# Fitting a nanobody to a greasy patch with charged edges

The target is an NAD(P)-binding domain-containing protein from Thermus scotoductus. Its chosen site poses a mixed chemical problem. Leu2, Trp63, Leu87 and Val114 offer nonpolar surface that rewards close-fitting, water-avoiding side chains. Around them sit charged groups: Arg17 and Arg21 on one side, Glu85 on another. A binder must cover the first kind of surface without wasting the second.

Target sequence: MLGLIGLGRMGLSMAKRWRARSLPVVGYDPDLEAQARARKEGIRVASSLADLAGQLTSPKTFWLMVPAGAVDSVLEGLAPYLSPEDLVVDGGNSFYRESQRRGEALAQKGVGFVDVGVSGFPG

The binder is a nanobody, a single antibody domain that mainly uses three loops, CDR1, CDR2 and CDR3. Residues are numbered sequentially along the chain, not by an antibody scheme.

Starting binder: QVQLVESGGGLVQPGRSLRLSCAASGYGTSIFFMAWYRQAPGKQRELVASIILGEFIKYADSVKGRFTISRDNGKNTVYLQMNSLKPEDTAVYYCNVNLNRYWGQGTQVTVSS

The two are predicted to dock like this:
């Protein structure tokens, strides 16, 4: 089960594609209209980040499809629900140095971070 | 407990091919990120190739066009097909899944005439 955060145009498109591949997904977006659109497309949608995290089995994987400027805010909101061995994937347009900083910070908590466009991994 | 077992390494001549495999076990959930790293003597471990969800693939510039990462959906196994091997590809090759802190023993690849 994959947690998808961000149900805008790109996030919803990704969720539909994953559903077609039989990859189990639960989505979340603070925008209620985005939630409604995703539900119409048959996407399972959580009511909060807490609800999203509670629907995933550990170790959890969160896929972010949010604007680059929102990534830090989402990570802050996720922090209470992140445990060692969890994985966060940034599917957005983040800049390399921001992805490196985020990866280093999360690694101190045993949490993996990877950017789809950039693969700067701590060893 | 997560276990990673790399295999398929060996001693080969330049220009030849090897196929590495990595079996991951001990995961209670789906594996979404799989990657190959390598470490040559006296150097830092470096990313060679990664695959996310079986579709988002990335390669180090030094191996593009020669190496191919792939994944067996049913077995939590990742492969690295290494063609046109060069002496500079000599290293211990490690796999990693979900950026887990645990590493296997790796598999040695030696490319020498």
């Amino acid at each position: 089960m994959l947690g998808l955060i961000g149900l805008g145009r790109m996030g919803l498109s990704m969720a539909k594609r994953w559903r077609a591949r039989s990859l189990p997904v639960v989505g979340y977006d603070p925008d209620l209209e985005a939630q409604a659109r995703a539900r119409k497309e048959g996407i399972r949608v959580a009511s909060s980040l807490a609800d999203l995290a509670g629907q995933l089995t550990s170790p959890k994987t969160f896929w972010l499809m949010v604007p680059a400027g929102a990534v830090d805010s989402v990570l802050e909101g996720l922090a209470p629900y992140l445990s060692p061995e969890d994985l966060v994937v940034d599917g957005g347009n983040s800049f390399y140095r921001e992805s490196q900083r985020r990866g280093e910070a999360l690694a101190q908590k045993g949490v993996g971070f990877v950017d789809v466009g950039v693969s700067g991994f701590p060893g | 407990q997560v276990q990673l077992v790399e295999s398929g390494g060996g001693l080969v001549q330049p220009g030849r091919s090897l196929r590495l495999s990595c079996a991951a076990s001990g995961y209670g959930t789906s594996i979404f990120f799989m990657a190959w790293y390598r470490q040559a003597p006296g150097k830092q471990r470096e990313l060679v190739a990664s695959i996310i969800l079986g579709e988002f693939i990335k390669y180090a510039d030094s191996v593009k066009g020669r190496f191919t990462i792939s994944r067996d959906n049913g077995k939590n196994t990742v492969y690295l097909q290494m063609n046109s091997l060069k002496p500079e590809d000599t290293a211990v090759y490690y796999c990693n899944v979900n950026l887990n802190r645990y590493w296997g023993q790796g598999t040695q690849v030696t490319v020498s005439s």

In this starting model, binder Phe32 and Phe33 (CDR1) and Ile52, Leu53 and Phe56 (CDR2) cover nonpolar surface, while binder Glu55 forms salt bridges with target Arg17 and Arg21. Every structure and every binding result here is a computer prediction; nothing was measured at the bench. Each trial is compared with the reference, the best design so far.

## Trial 1: Ser50 to Asn, Leu53 to Phe

Problem: Can CDR2 gain from a larger polar residue at 50 and an aromatic ring at 53?

Solution: Computed binding goes down, and the reference stays. Leu53 had nestled against target Trp18, Leu23 and Trp63, with its backbone hydrogen-bonded to Arg21; Ser50 had no lasting contact. The model finds no reliable placement for the variant, so its new contacts are unknown. Phe is bulkier than Leu and may fit poorly, but the pair was tested together.

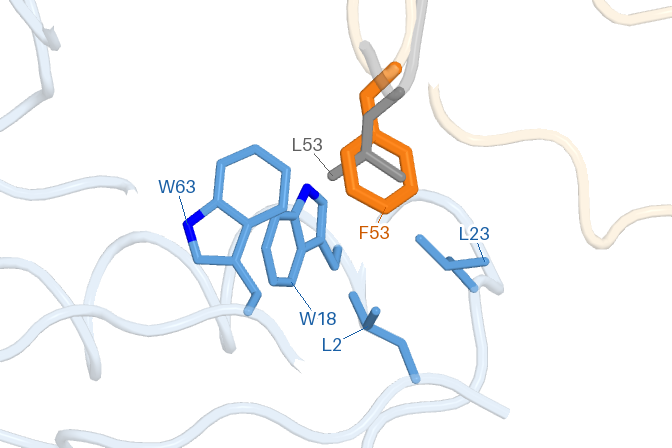
Leu53 to Phe in close-up, with the old side chain gray, the new one orange and target residues Leu2, Trp18, Leu23 and Trp63 blue. Only one of the repeated predictions is pictured each time, with dashes for its possible hydrogen bonds; the text goes by what most predictions agree on, which may be fewer bonds.

## Trial 2: Thr29 to Ser, Phe33 to Tyr, Tyr102 to Leu

Problem: What happens when two CDR1 residues and one CDR3 residue change at once?

Solution: Computed binding goes up, and all three replacements join the reference. Thr29 had no steady partner; Ser29 touches target Thr57, and its side chain hydrogen-bonds to the backbone of Ser58 and Pro59. Position 33 trades Phe121 for Leu87 while keeping Val114. Tyr102 had only grazed Glu85, and Leu102 has no steady contact. The new hydrogen bonds may help, though the trial cannot divide the credit.

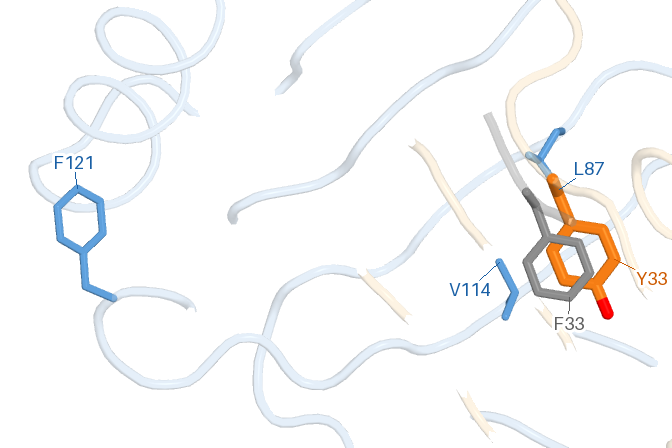
Phe33 to Tyr, shown with target residues Leu87, Val114 and Phe121.

## Trial 3: Tyr27 to Trp, Ser30 to Ile

Problem: Does more nonpolar bulk in CDR1 improve its hold?

Solution: The reference is kept, because computed binding goes down. Tyr27 had rested on target Pro59, a contact Trp27 loses. Ile30 makes only loose touches with Met1, Leu23 and Pro24, where Ser30 had nothing steady. Binder Asn100 gains a hydrogen bond to Glu85, evidently not enough to compensate. Losing the Pro59 contact may contribute.

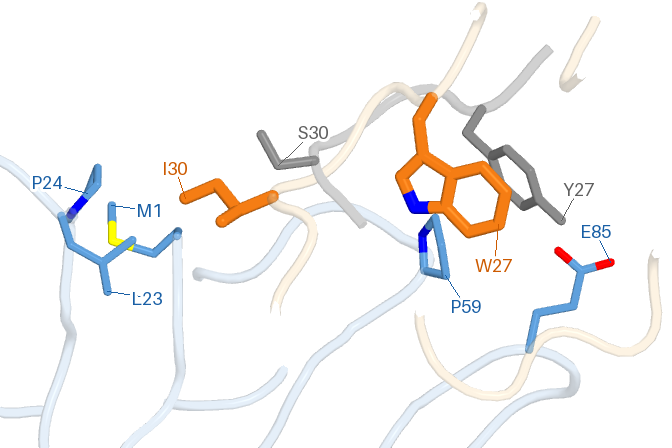
Tyr27 to Trp and Ser30 to Ile, near target residues Met1, Leu23, Pro24, Pro59 and Glu85.

## Trial 4: Tyr33 to Glu, Leu53 to Tyr, Phe56 to Ile

Problem: Can the centre of the interface accept a charge at 33, a ring at 53 and a smaller side chain at 56?

Solution: Computed binding goes down sharply, and none of the three is kept. Tyr33 had covered target Leu87 and Val114, Leu53 had covered Trp18, Leu23 and Trp63, and Phe56 had covered Trp63, Val116 and Val118. No dependable pose replaces these contacts. A negative charge at 33 probably suits its nonpolar neighbours badly, but the damage cannot be assigned to one residue.

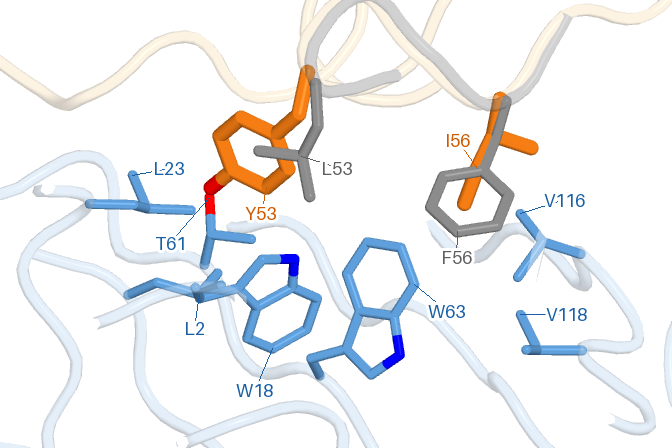
Leu53 to Tyr and Phe56 to Ile, laid onto the earlier design's pose, with target residues Leu2, Trp18, Leu23, Thr61, Trp63, Val116 and Val118.

## Trial 5: Tyr33 to Leu, Leu53 to Tyr, Lys58 to Asp

Problem: Would a nonpolar residue at 33 work alongside Tyr53 and a reversed charge at 58?

Solution: There is a large fall in computed binding, so the reference is unchanged. Again the variant's placement is uncertain. At stake were the contacts of Tyr33 and Leu53 described above, plus a hydrogen bond from the Lys58 side chain to the backbone of target Asp115. Asp58 would bring negative charge towards that acidic residue, a possible source of repulsion.

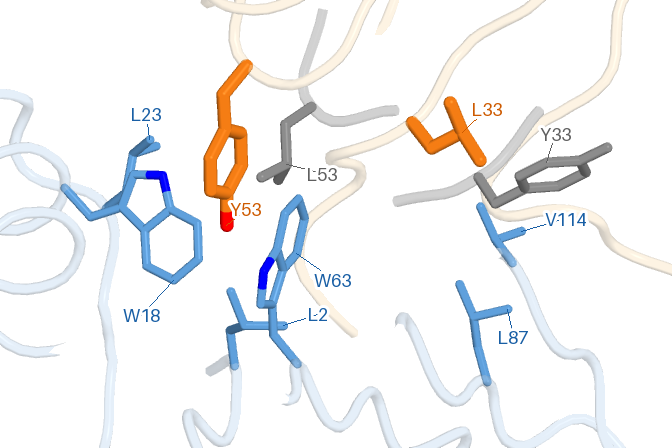
Leu53 to Tyr and Tyr33 to Leu, with target residues Leu2, Trp18, Leu23, Trp63, Leu87 and Val114.

## Trial 6: Ser30 to Ile, Leu53 to Val

Problem: What if position 53 becomes smaller while Ile30 is tried in a new setting?

Solution: Computed binding goes up, and both replacements carry forward. Val53 keeps target Trp18 and Trp63 but gives up Leu23. Ile30, like Ser30, has no steady contact. Elsewhere, binder Glu55 gains a hydrogen bond to Trp18 and Phe56 loses Val118. The smaller Val may fit more easily between its neighbours, but the contribution of Ile30 remains open.

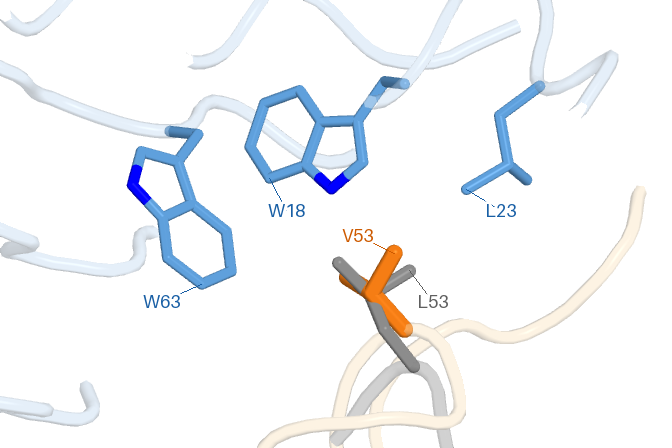
Leu53 to Val beside target residues Trp18, Leu23 and Trp63.

## Trial 7: Tyr59 to Phe, Leu99 to Met

Problem: Do two conservative swaps, one in CDR2 and one in CDR3, matter?

Solution: Computed binding stays about level, and the reference is retained. Position 59 has no steady target contact with either residue. Leu99 had touched target Gly112 and Val114; Met99 holds on to Val114 alone. Both are flexible nonpolar side chains, which may explain the small effect.

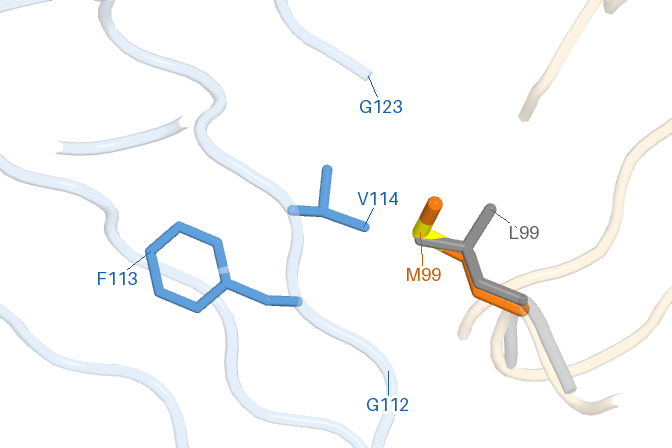
Leu99 to Met near target residues Gly112, Phe113, Val114 and Gly123.

## Trial 8: Val53 to Trp, Lys58 to Gln, Asn100 to Lys

Problem: Can a large ring at 53 combine with new polar contacts at 58 and 100?

Solution: Computed binding goes down by a wide margin, so these changes are dropped. The new polar contacts do form: the Gln58 side chain hydrogen-bonds to the backbone of target Val116, and Lys100 makes a salt bridge with Glu85. Trp53, however, exchanges Trp63 for Leu23, while binder Ser29, Ile31 and Tyr33 each lose a contact. The bulk of Trp53 may disturb the fit.

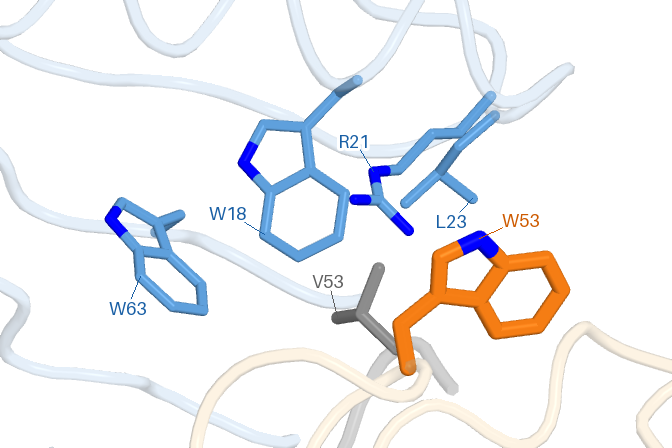
Val53 to Trp, with target residues Trp18, Arg21, Leu23 and Trp63.

## Trial 9: Tyr33 to Phe, Asn100 to Gly

Problem: Are the Tyr33 hydroxyl and the Asn100 side chain dispensable?

Solution: Not as a pair: computed binding goes down heavily, and the reference stands. Tyr33 had touched target Leu87 and Val114, and Asn100 had touched Glu85; neither successor has a steady contact. Glu55 also loses its hydrogen bond to Trp18. Gly has no side chain with which to reach Glu85, a likely part of the loss.

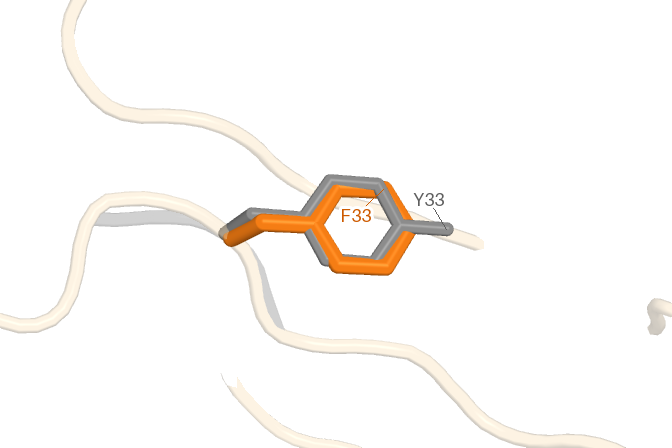
Tyr33 to Phe, with the old binder laid onto the new pose and no target residue close enough to be drawn.

## Trial 10: Phe32 to Val, Ile52 to Val

Problem: Can two nonpolar positions, in CDR1 and CDR2, do their work with less bulk?

Solution: Computed binding goes up, and both Val residues enter the reference. Val32 keeps target Thr61 but leaves Leu2 and Leu23. Val52 keeps Trp63 and swaps Val114 for Val116. In CDR3, Leu99 gains Leu87 and Arg101 gains a salt bridge with Glu85, although Tyr33 loses Leu87. Smaller side chains may let neighbouring loops settle better; the two changes remain unseparated.

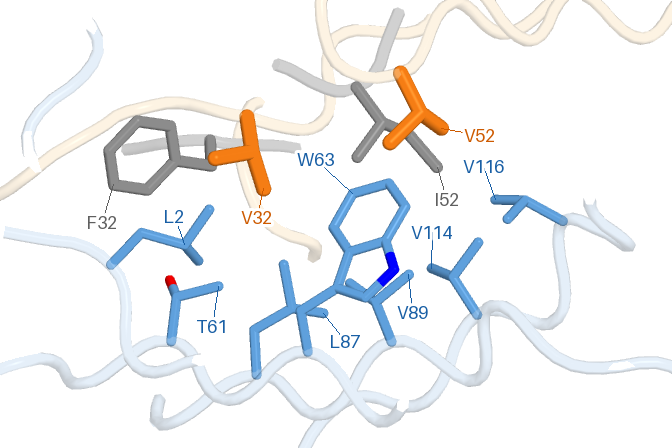
Phe32 to Val and Ile52 to Val, with target residues Leu2, Thr61, Trp63, Leu87, Val89, Val114 and Val116.

## Trial 11: Ile30 to Leu, Leu99 to Ala

Problem: Will a reshaped residue at 30 and a much smaller one at 99 still hold?

Solution: Computed binding drops a long way, and neither is adopted. Leu99 had covered target Leu87, Gly112, Phe113 and Val114; Ala99 only brushes the last three. Leu30 gives up Ile30's contact with Leu2 for a loose one with Leu23. Ala simply has less nonpolar surface to offer, a probable contributor.

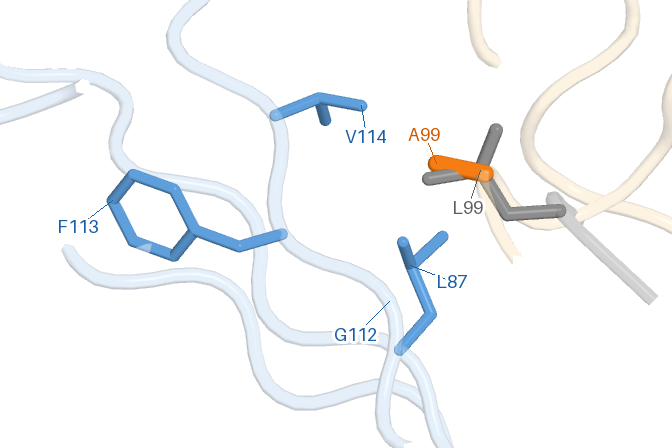
Leu99 to Ala, with target residues Leu87, Gly112, Phe113 and Val114.

## Trial 12: Gly28 to Leu, Phe56 to Trp, Asn98 to Ser

Problem: Does each CDR have room for a new side chain here?

Solution: Computed binding goes down greatly, leaving the reference as it was. Phe56 had filled a place by target Met14, Trp63 and Val116, Asn98 had touched Leu87, and Gly28 had sat loosely near Thr57 and Ser58. The variant's pose is not trustworthy enough to show what replaces them. Trp56 may be too large, but its companions could also be responsible.

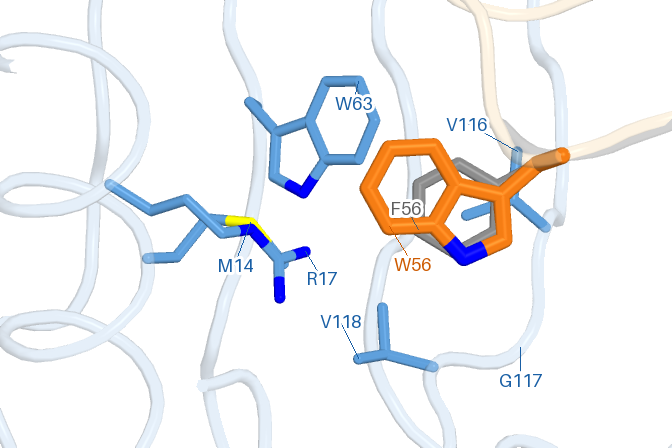
Phe56 to Trp, laid onto the earlier design's pose, with target residues Met14, Arg17, Trp63, Val116, Gly117 and Val118.

## Trial 13: Tyr27 to Trp, Arg101 to Lys, Tyr at Leu102

Problem: Can aromatic residues at 27 and 102 accompany a shorter basic residue at 101?

Solution: Computed binding is essentially unchanged, and the reference remains. Trp27 keeps target Pro59 and adds Glu85. Lys101 retains only a loose touch with Glu85, losing Arg101's salt bridge and backbone hydrogen bond. Tyr102 also grazes Glu85, which Leu102 did not steadily contact. Gains and losses may roughly cancel.

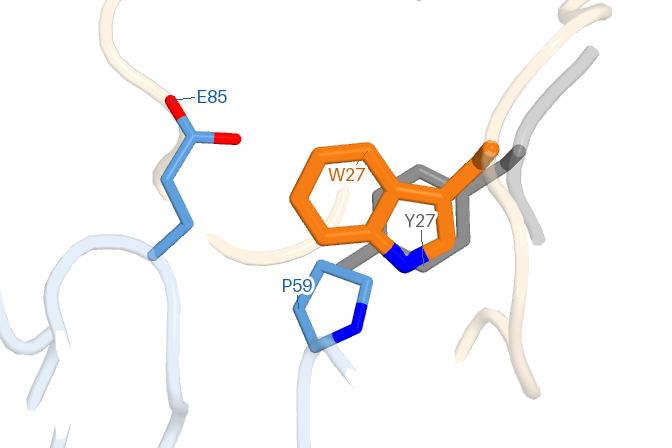
Tyr27 to Trp beside target residues Pro59 and Glu85.

## Trial 14: Ile30 to Trp, Val32 to Tyr

Problem: Is there space for two large rings in CDR1?

Solution: Computed binding goes down severely, so Ile30 and Val32 stay. They had rested on target Leu2 and Thr61, respectively. With the rings in place, no convincing pose emerges. Crowding is a reasonable suspicion for such bulky replacements, though not one the model shows directly.

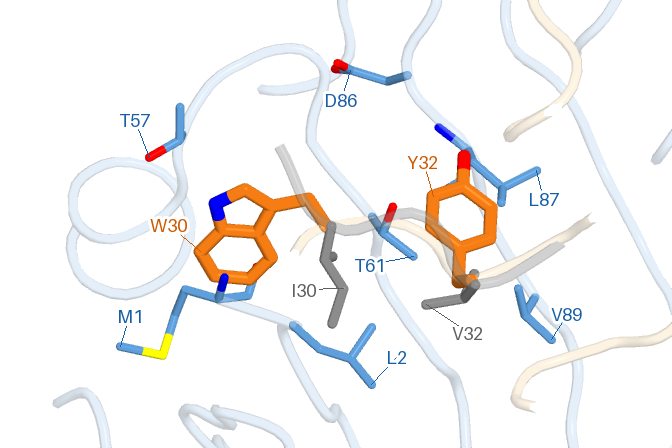
Val32 to Tyr and Ile30 to Trp, laid onto the earlier design's pose, with target residues Met1, Leu2, Thr57, Thr61, Asp86, Leu87 and Val89.

## Trial 15: Tyr27 to Lys, Ile30 to Asp, Phe56 to Met

Problem: Can CDR1 take two charges while CDR2 exchanges a ring for a flexible chain?

Solution: The reference survives a large drop in computed binding. Lys27 loses target Pro59, Asp30 only skims Leu2, and Met56 keeps none of Phe56's steady contacts. The whole binder shifts, and Ser29 leaves Thr57 and Pro59. Charge beside nonpolar Leu2 is probably unfavourable, but three changes share the result.

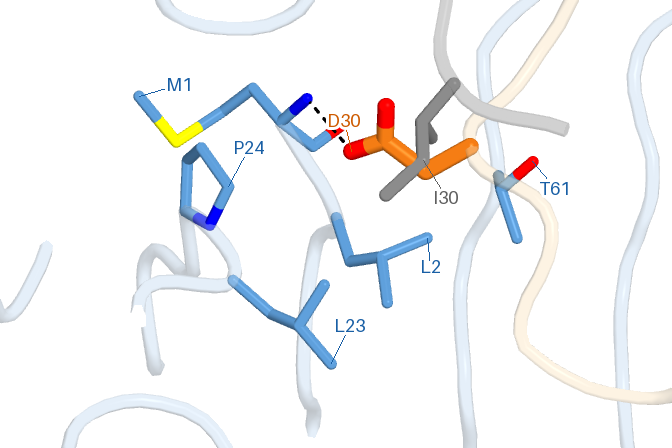
Ile30 to Asp near target residues Met1, Leu2, Leu23, Pro24 and Thr61.

## Trial 16: Tyr27 to Trp, Ile57 to Thr

Problem: How does Trp27 fare when paired with a polar residue at 57?

Solution: Computed binding goes down, and the reference is not replaced. Trp27 loses the Pro59 contact that Tyr27 had made. Position 57 has no steady target contact before or after, while Val32 gains Trp63. The missing Pro59 contact may matter, but the contacts do not reveal what Thr57 contributes.

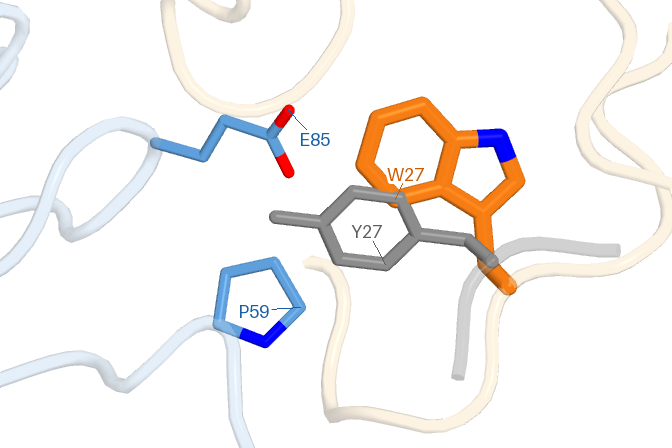
Tyr27 to Trp, with target residues Pro59 and Glu85.

## Trial 17: Ser29 to Gly, Val32 to Ala

Problem: Can CDR1 be trimmed further at these two positions?

Solution: Computed binding goes down, so neither trim is kept. Gly29 loses Ser29's contacts with target Thr57 and Pro59, including the side-chain hydrogen bond to the Pro59 backbone. Ala32 still touches Thr61. In CDR3, Leu99 loses Leu87 and Arg101 loses its salt bridge with Glu85. Gly has no side chain to replace Ser29's hydrogen bond, a likely factor.

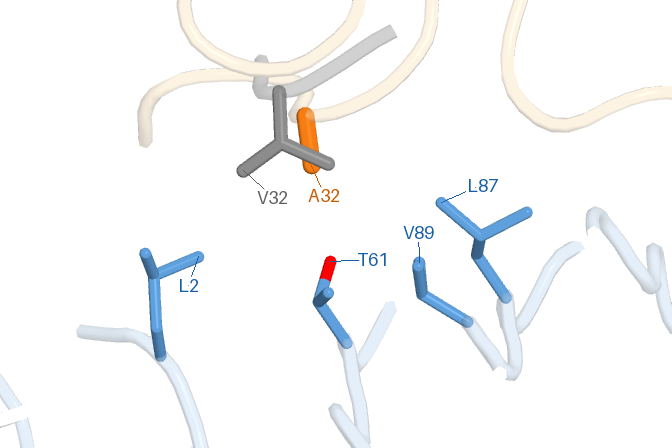
Val32 to Ala, with target residues Leu2, Thr61, Leu87 and Val89.

## Trial 18: Gly28 to Lys, Val52 to Asp, Arg101 to Lys

Problem: Do new charges at 28 and 52 work with Lys101?

Solution: Computed binding falls steeply, and the reference keeps its residues. Asp52 still touches target Trp63 but loses Val116. Lys28 is only loosely near Pro59, and Lys101 has no steady contact in place of Arg101's bonds to Glu85. The binder shifts, costing Tyr27 and Ser29 contacts. A negative charge among nonpolar neighbours is a plausible problem at 52.

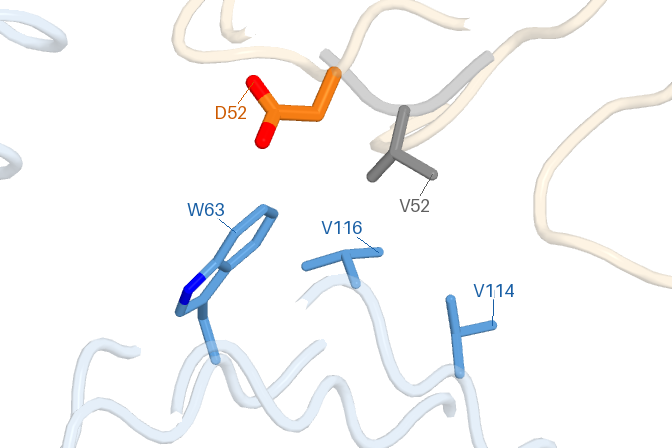
Val52 to Asp beside target residues Trp63, Val114 and Val116.

## The best design and what this target wants

The best design carries Ser29, Ile30, Val32, Tyr33, Val52, Val53 and Leu102. Its computed binding is far above the starting binder's.

Final binder: QVQLVESGGGLVQPGRSLRLSCAASGYGSIIVYMAWYRQAPGKQRELVASIVVGEFIKYADSVKGRFTISRDNGKNTVYLQMNSLKPEDTAVYYCNVNLNRLWGQGTQVTVSS

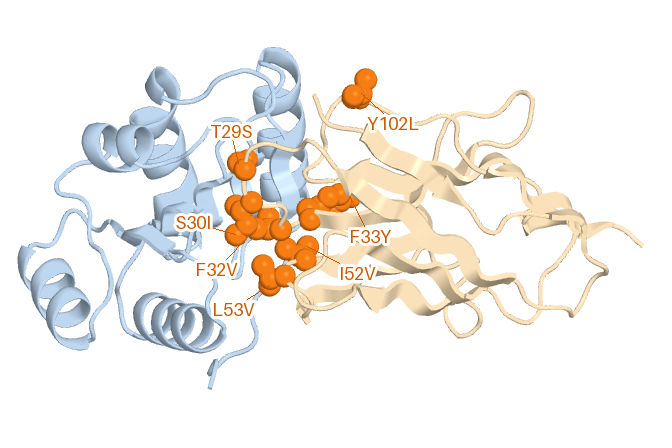
The whole final complex, with the target pale blue, the binder pale orange and the side chains that differ from the start as orange spheres.

The predictions favor compact nonpolar side chains in the middle of this interface. Val52 and Val53 meet target Trp63, and Val32 meets Thr61. At 53, every set containing Phe, Tyr or Trp loses, though always with other changes. Phe56 is best left alone: sets with Ile, Trp or Met all fall far. Leu99 suits the surface around Leu87 and Val114; Met is tolerated in one pairing, while Ala appears in a heavy loss.

Around this core, polar chemistry needs matching partners. Ser29 can hydrogen-bond to the Pro59 backbone, Glu55 pairs with Arg17 and Arg21, and Asn100 and Arg101 face Glu85. Tyr33 is the favored choice at its position, and Tyr27 is a sound default on Pro59, since Trp27 never improves the result. Lys101 is less clear, level in one set and far worse in another.

What to avoid is charge facing nonpolar surface, as at 30, 33 and 52, and extra bulk at 30, 32 or 53. Because replacements were nearly always tested in groups, these are leanings to test singly, not settled rules.